# Fitting a nanobody to a bacterial FHA domain

How do you cover a greasy patch of beta sheet when charged side chains crowd its edge? This site, on an FHA domain-containing protein from Micrococcus, placed exposed leucines and a valine beside aspartates, glutamates and arginines. Burying the hydrocarbon is generally favorable, but taking water away from a charge is costly unless the binder supplies a partner.

Target sequence: GRPAAQPTGPALELDGRLLPLDGDDLILGRSAERADLVIPDSSVSREHLRLLTVGSTVTLLDLGSRNGVQVNGRRVEGSTTLRDGDVVTVGQTELLFFGGTGGRP

Starting nanobody: EVQLVESGGGLVQPGRSLTLSCAASGFTYDYDLYGWYRQAPGKQRELVAAIVNNVANYIDSVRGRFTISRDNAKNSIYLQMNSLRPEDTALYYCARRPPGGTGAERLKYWGQGTQVTVSS

Structure prediction before any mutation:
């Protein structure tokens, strides 16, 4: 199920669990030793993708992963900018991207 | 050994421009992932501009005013800062990943920074 509260900053959601993007340069992957966001999926590379946050913009970079990255069903060619509600697929895992509650402009 | 040297800062009036430079020595420059950070007094360091796979990204407050670029012949990256505002006052650092690293190596090499002060 969905978490009871929406995140205040950018985050990913995996199976109802929020994974806040705590930092401006994060690695997502299978390796607990090398990744900041650990995905326990054998189809995910040890260092699969990078999330680089500049202000309110989160850019996803595919790190030459074996099985690639999809956003909303489309293969990422190198990098893409994430938007609130994007579905990121790595291996057999789907992650929902939240841009945060940044409605306070 | 890796050395990054920032330059081009100064004291300028609001509305003016500066160009910051970052020269690298001791390694081949990695042009697919580099950036500029700034740290204002009492604030945390923030990434304000970065090149990510040949795409420039900027924080909202500088978008349209700042431009990140490079010069391969000089092994240098630049930050063109136009229409400067008092809130741009900060110590500016360039950052890059270590040479020869994988795509996963972080932006962690820093110079000593160059001060930009925007004041009447």
């Amino acid at each position: 199920g969905r978490p009871a509260a929406q995140p205040t900053g950018p985050a990913l959601e995996l199976d109802g669990r929020l994974l806040p993007l705590d930092g401006d340069d994060l690695i997502l992957g299978r390796s607990a030793e090398r990744a900041d966001l650990v995905i326990p999926d054998s189809s995910v590379s040890r260092e699969h993708l990078r999330l680089l946050t500049v202000g309110s913009t989160v850019t996803l970079l595919d790190l030459g992963s074996r099985n690639g990255v999809q956003v909303n069903g489309r293969r990422v060619e190198g990098s893409t900018t994430l938007r609130d509600g994007d579905v990121v697929t790595v291996g057999q895992t789907e992650l929902l991207f939240f841009g945060g509650t940044g409605g306070r402009p | 050994e890796v050395q990054l040297v920032e330059s081009g800062g100064g004291l300028v009036q609001p509305g003016r421009s500066l160009t910051l430079s970052c020269a690298a020595s001791g390694f081949t420059y990695d042009y697919d992932l580099y950036g500029w950070y700034r740290q204002a007094p009492g604030k945390q360091r923030e990434l304000v501009a970065a090149i990510v796979n040949n795409v420039a990204n900027y924080i909202d407050s500088v978008r349209g005013r700042f431009t990140i670029s490079r010069d391969n012949a000089k092994n240098s990256i630049y930050l063109q800062m136009n229409s400067l505002r008092p809130e741009d006052t900060a110590l500016y650092y360039c950052a890059r990943r270590p040479p020869g690293g994988t795509g996963a190596e972080r932006l962690k090499y820093w110079g000593q920074g160059t001060q930009v002060t925007v004041s009447s």

Every structure and binding outcome here was computed, with nothing measured in the lab. Numbering runs sequentially along each chain rather than by an antibody scheme, and residues belong to the binder unless marked as the target's.

In the starting model, L33, L47, V52, N57 and I59 lay across target R50, L52, V54, G55 and L61. Y37 hydrogen-bonded to target D24, R106 formed a salt bridge with target D36, and R97 sat near the like charge of target R50. A script chose each change and applied it to the best design so far, the parent sequence.

Trial 1. There was reason to expect that V52W weakened binding. In CDR2, valine had rested on target L52 and L61, whereas the tryptophan variant could not be placed reliably. The indole was probably too bulky for that spot, and valine stayed.

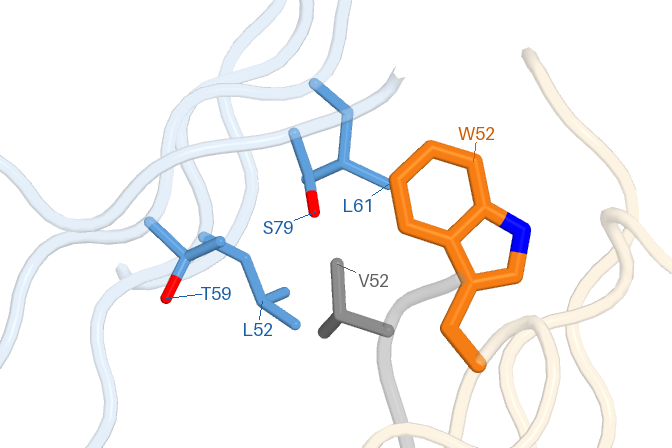
V52W laid onto the parent's pose near target L52, T59, L61 and S79, with the old side chain gray, the new one orange and target residues blue. In every panel, a dashed line is a polar contact in that particular model; the text counts only contacts that most of the models share.

Trial 2. L33E/R106I versus the parent sequence: predicted weaker. The pair put a charge where CDR1 had touched target R50 and L52, and removed the CDR3 salt bridge to target D36. Either could have hurt, but no dependable pose emerged, and both were dropped.

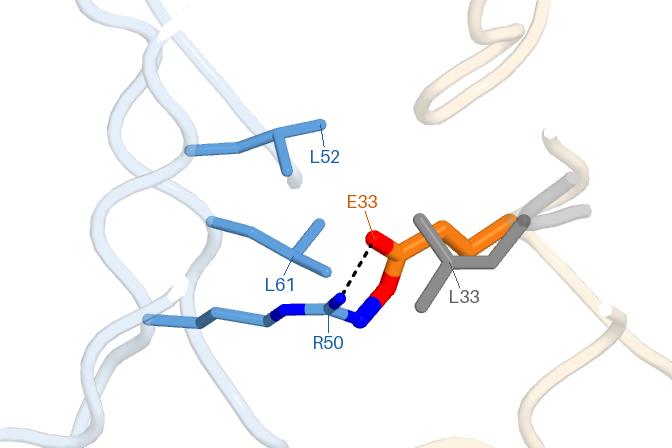
L33E beside target R50, L52 and L61.

Trial 3. Bottom line on Y31R/P99F: improved predicted binding. Neither original residue had held a steady contact. Now R31 in CDR1 made a backbone hydrogen bond to target R50, and F99 in CDR3 leaned on that same arginine. The pose shifted, bringing A50 onto target L52 and separating R97 from target R50. Both changes were kept.

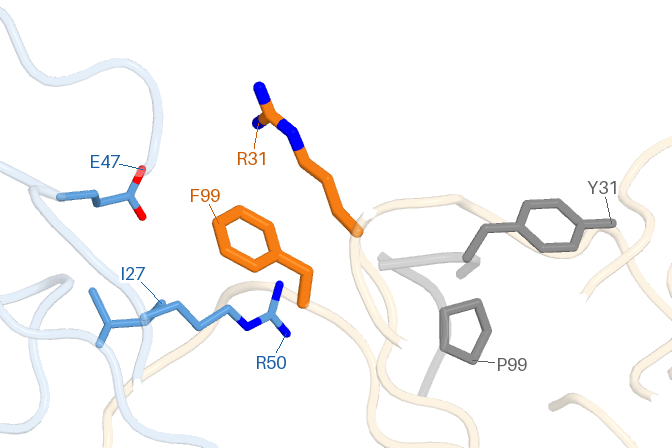
Y31R/P99F with target I27, E47 and R50, the old binder laid onto the new pose.

Trial 4. R31E was expected to weaken binding. Glutamate found no steady partner, the backbone bond to target R50 vanished, and A50 left target L52. Since any residue has a backbone, the charge reversal may have acted by repositioning the loop. Arginine stayed.

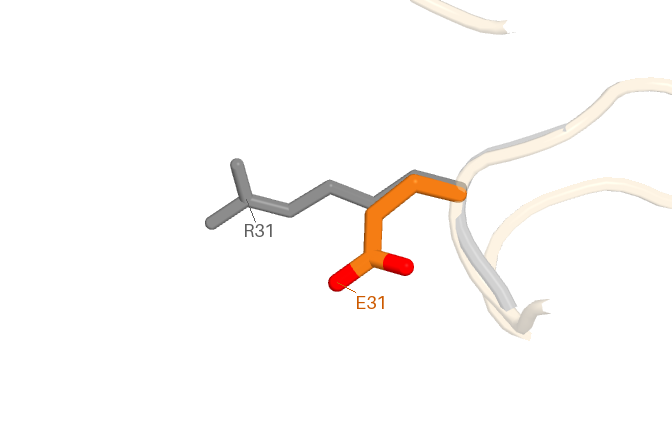
R31E, the old binder laid onto the new pose, with no target residue close enough to draw.

Trial 5. Against the parent sequence, V52I/G103V was modelled as stronger. Position 52 kept target R50 and traded target L61 for L52. In CDR3, G103 had bonded through its backbone to target D36; valine instead made a backbone-to-backbone bond with target E33 and nestled against target R34, A35 and D36. R106 also reached target I27. Broader coverage plausibly helped, and the changes went forward together.

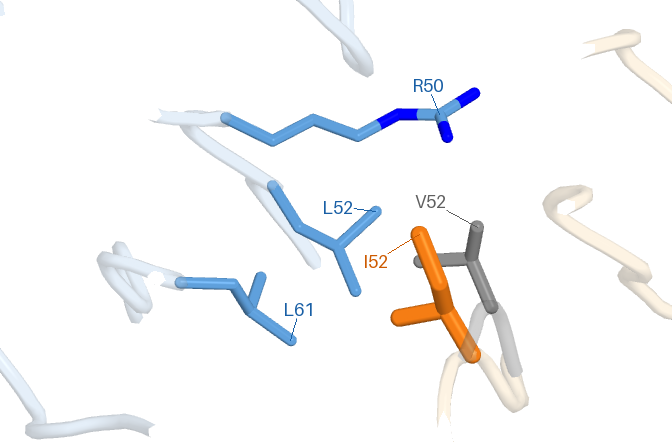
V52I among target R50, L52 and L61.

Trial 6. The computed verdict on R31Y/A50D: far poorer binding. R31 had bonded to target R50 and L63, and A50 had touched target L52, but the variant had no trustworthy pose. Pressing aspartate against leucine was a likely cost, though the loss of arginine could not be separated from it. Neither was kept.

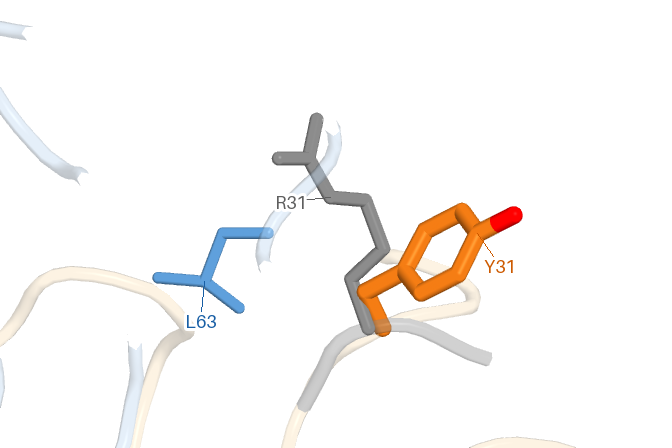
R31Y laid onto the parent's pose near target L63.

Trial 7. There was reason to expect much stronger binding from L33F. Leucine by now touched only target D25, while phenylalanine spanned target D24, D25 and L52. The broad ring apparently linked the acidic edge to the hydrophobic sheet, outweighing losses that included a salt bridge from R97 to target D25. F33 joined the parent sequence.

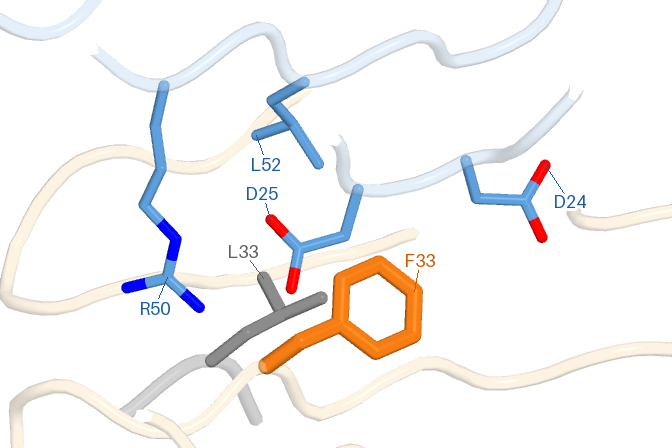
L33F with target D24, D25, R50 and L52.

Trial 8. R97H/R106Y versus the parent sequence: predicted far weaker. Both CDR3 arginines had formed salt bridges with target D36 and hydrogen bonds to the target backbone. Their replacements only grazed the target around D24, and T102 and V103 let go of target E33. This acidic region seemed to need long, positive side chains, and the arginines remained.

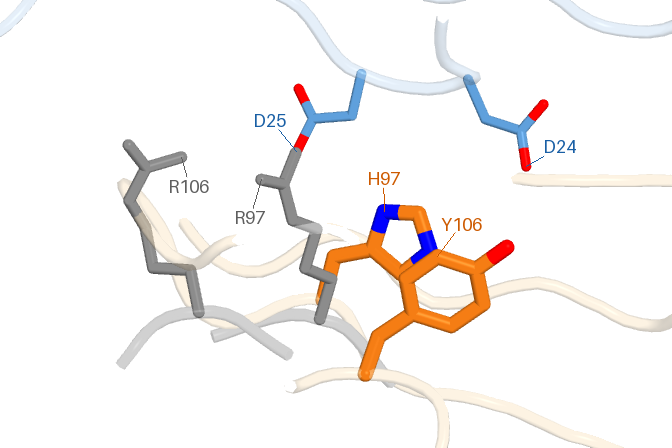
R97H/R106Y with target D24 and D25, the old binder laid onto the new pose.

Trial 9. Bottom line on F99P: much poorer modelled binding. Phenylalanine had covered target I27, R50 and L63, but proline merely brushed target E47 and R50, and R31 and F33 lost contacts too. This lone reversion showed that F99 mattered in its own right, perhaps by steadying the whole pose. It stayed.

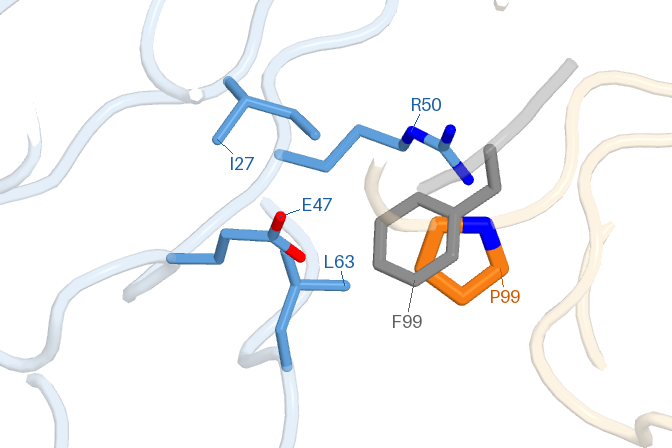
F99P near target I27, E47, R50 and L63.

Trial 10. N57L/Y58L was expected to weaken binding greatly. In CDR2, L57 exchanged asparagine's hydrogen bond to target T59 for wider packing across target L52, V54 and T59. Position 58 scarcely reached target V54 either way. The contacts did not explain so large a drop, and the pair was discarded.

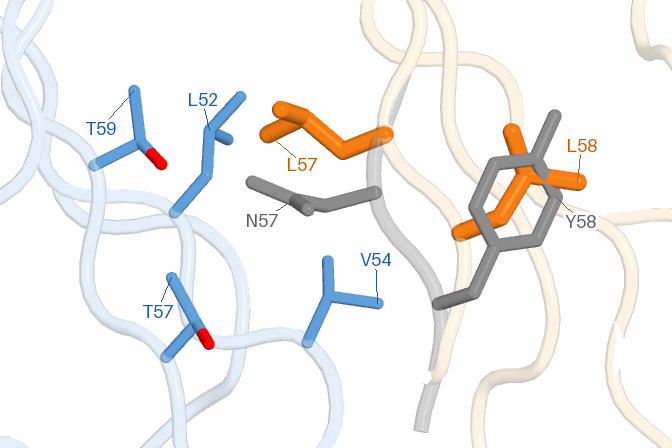
N57L/Y58L beside target L52, V54, T57 and T59.

Trial 11. Compared with the parent sequence, Y34M/N53G/N57G was computed to be about equivalent. Positions 34 and 53 had no steady contacts before or after. G57 lost the bond to target T59 and only skimmed target L52 and V54, suggesting that this bond was dispensable. The parent sequence stood.

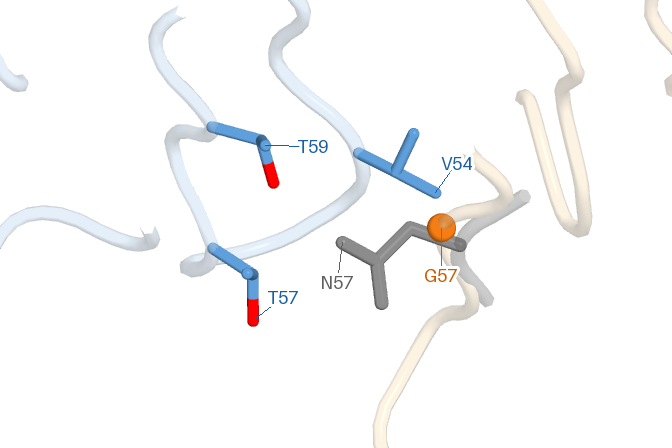
N57G near target V54, T57 and T59.

Trial 12. The prediction for V55Y: binding essentially unaffected. This CDR2 valine had touched target L61. Tyrosine added target L52 and T59, hydrogen-bonding to the threonine while N57 lost its own bond there. Gains and losses may have cancelled, and valine was retained.

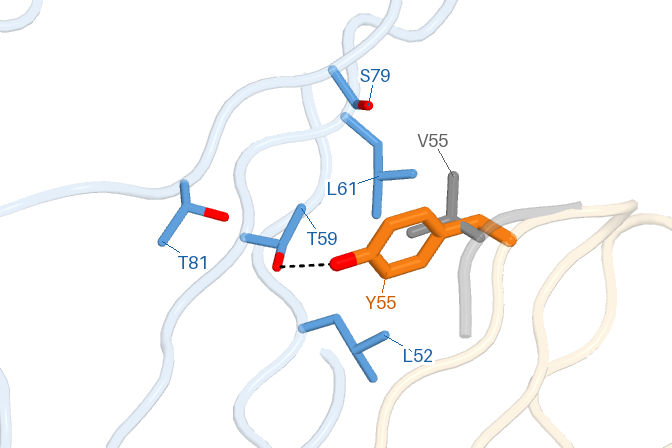
V55Y with target L52, T59, L61, S79 and T81.

Trial 13. There was reason to expect that A56T made binding neither stronger nor weaker. Neither residue engaged the target steadily from this CDR2 position, so the added hydroxyl presumably had little to do. Alanine stayed.

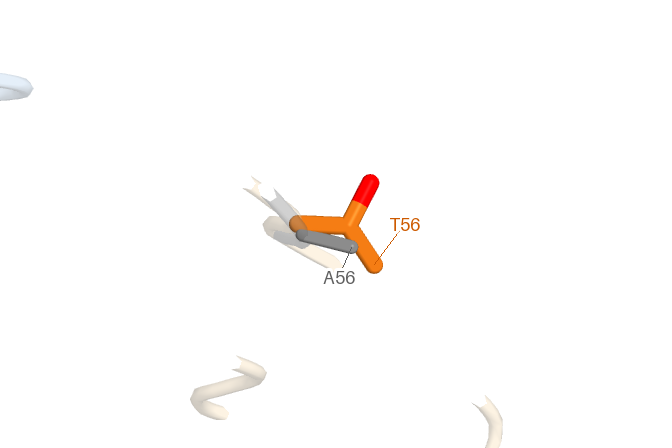
A56T, with no target residue near enough to draw.

Trial 14. N53G/N57S/G100T versus the parent sequence: predicted stronger. Position 53 remained out of contact, S57 kept target V54 without the bond to target T59, and position 100 still only brushed target R34. Nearby, however, F99 and G101 gained backbone hydrogen bonds to target R34, and R106 swapped its bond there for a salt bridge with target D25. CDR3 may have settled more snugly, although no single change could be credited. All three were kept.

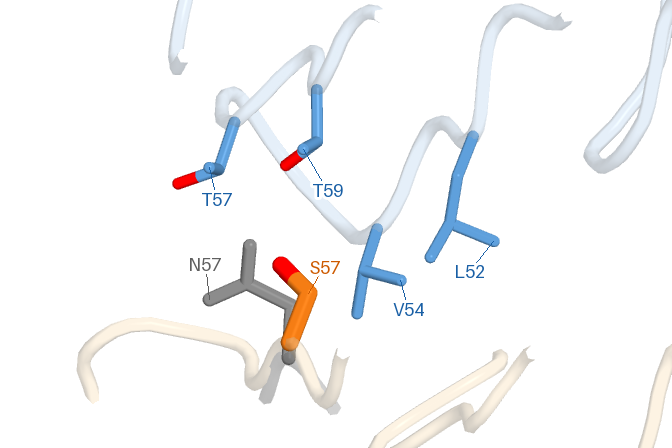
N57S beside target L52, V54, T57 and T59.

Trial 15. Bottom line on I52L/V55I: far poorer predicted binding. Position 52 held target R50 and L61 but lost target L52, while position 55 moved from target L61 to S79. The backbone bonds from F99 and G101 to target R34 also disappeared. Small differences in CDR2 shape seemed to carry across the interface, and both changes were dropped.

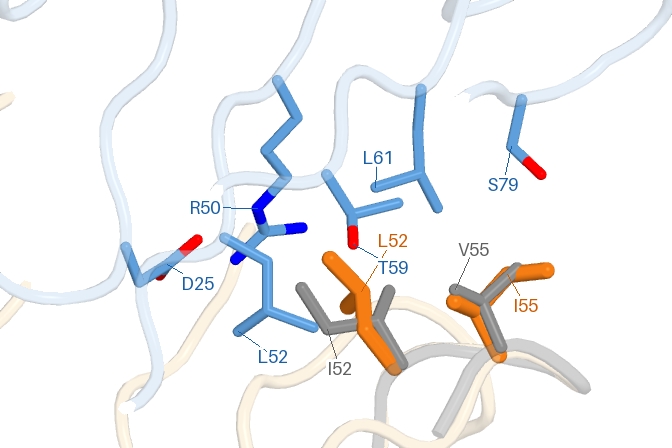
I52L/V55I with target D25, R50, L52, T59, L61 and S79.

Trial 16. R97G/F99V was expected to make binding much weaker. R97 had held target D25 and D36, and F99 had covered target I27, R50 and L63. With both shortened, no reliable pose was found, consistent with the earlier losses at these positions. The parent sequence was unchanged.

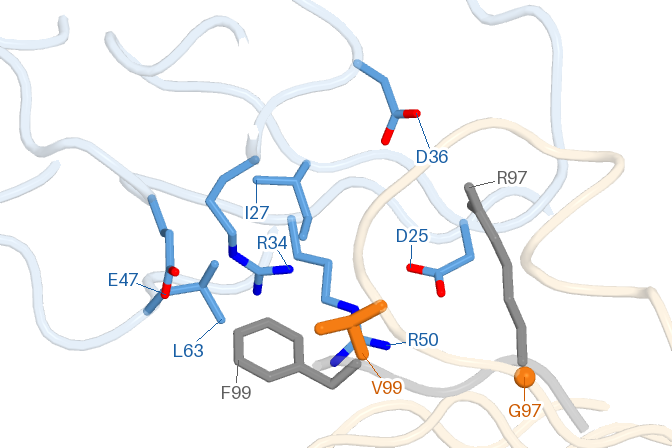
R97G/F99V laid onto the parent's pose near target D25, I27, R34, D36, E47, R50 and L63.

Trial 17. Against the parent sequence, I52Y was modelled as weaker. Tyrosine touched target R50 and L61 but missed target L52, and F99 lost its contacts with target R34 and R50. Like tryptophan, it probably fitted poorly where a compact, branched residue had sat. Isoleucine stayed.

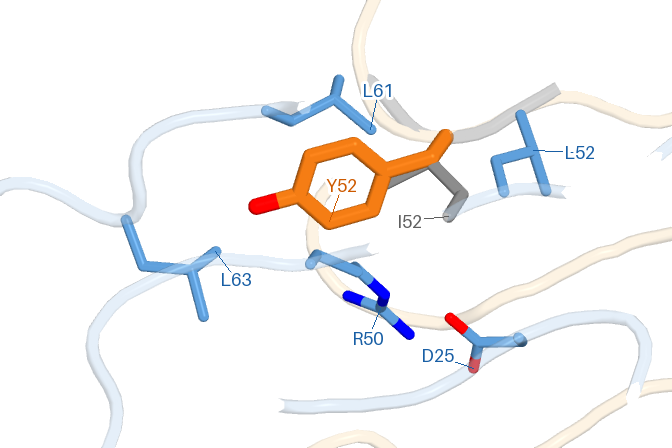
I52Y among target D25, R50, L52, L61 and L63.

The best design came from trial 14 and carried Y31R/L33F/V52I/N53G/N57S/P99F/G100T/G103V. It was predicted to bind far better than the start, with a confidently modelled interface.

Final sequence: EVQLVESGGGLVQPGRSLTLSCAASGFTYDRDFYGWYRQAPGKQRELVAAIIGNVASYIDSVRGRFTISRDNAKNSIYLQMNSLRPEDTALYYCARRPFTGTVAERLKYWGQGTQVTVSS

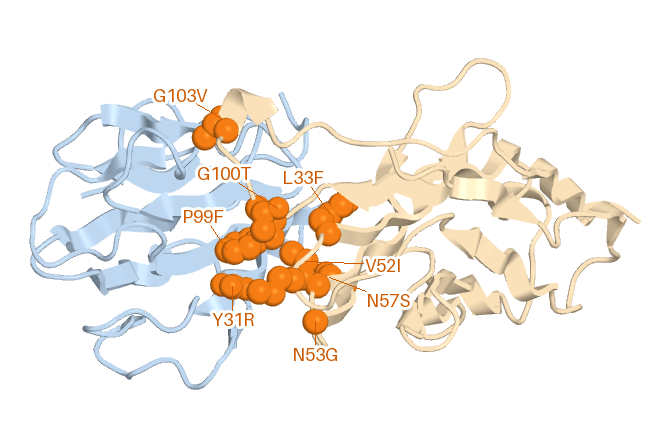
The final complex, with the target pale blue, the binder pale orange and side chains that differ from the start as orange spheres.

For this target, the predictions favored phenylalanine at two positions: 33, spanning target D24, D25 and L52, and 99, over target I27, R50 and L63. They preferred a compact, beta-branched residue at 52 against target R50, L52 and L61. Around that core, they favored arginine at 31 and arginines at 97 and 106 facing target D25 and D36, though the latter two were changed only in combinations. Valine at 103 and the CDR3 backbone followed the target's E33 to D36 loop, while Y37 and K108 held target D24.

Positions 55 and 56 tolerated tyrosine and threonine without predicted gain, and 57 accepted small residues. The models argued against aromatics at 52, glutamate at 31, and removing the ring at 99. Less certainly, because the changes came in pairs, they also disfavored acids at 33 or 50, I52L/V55I, and leucines at 57 and 58.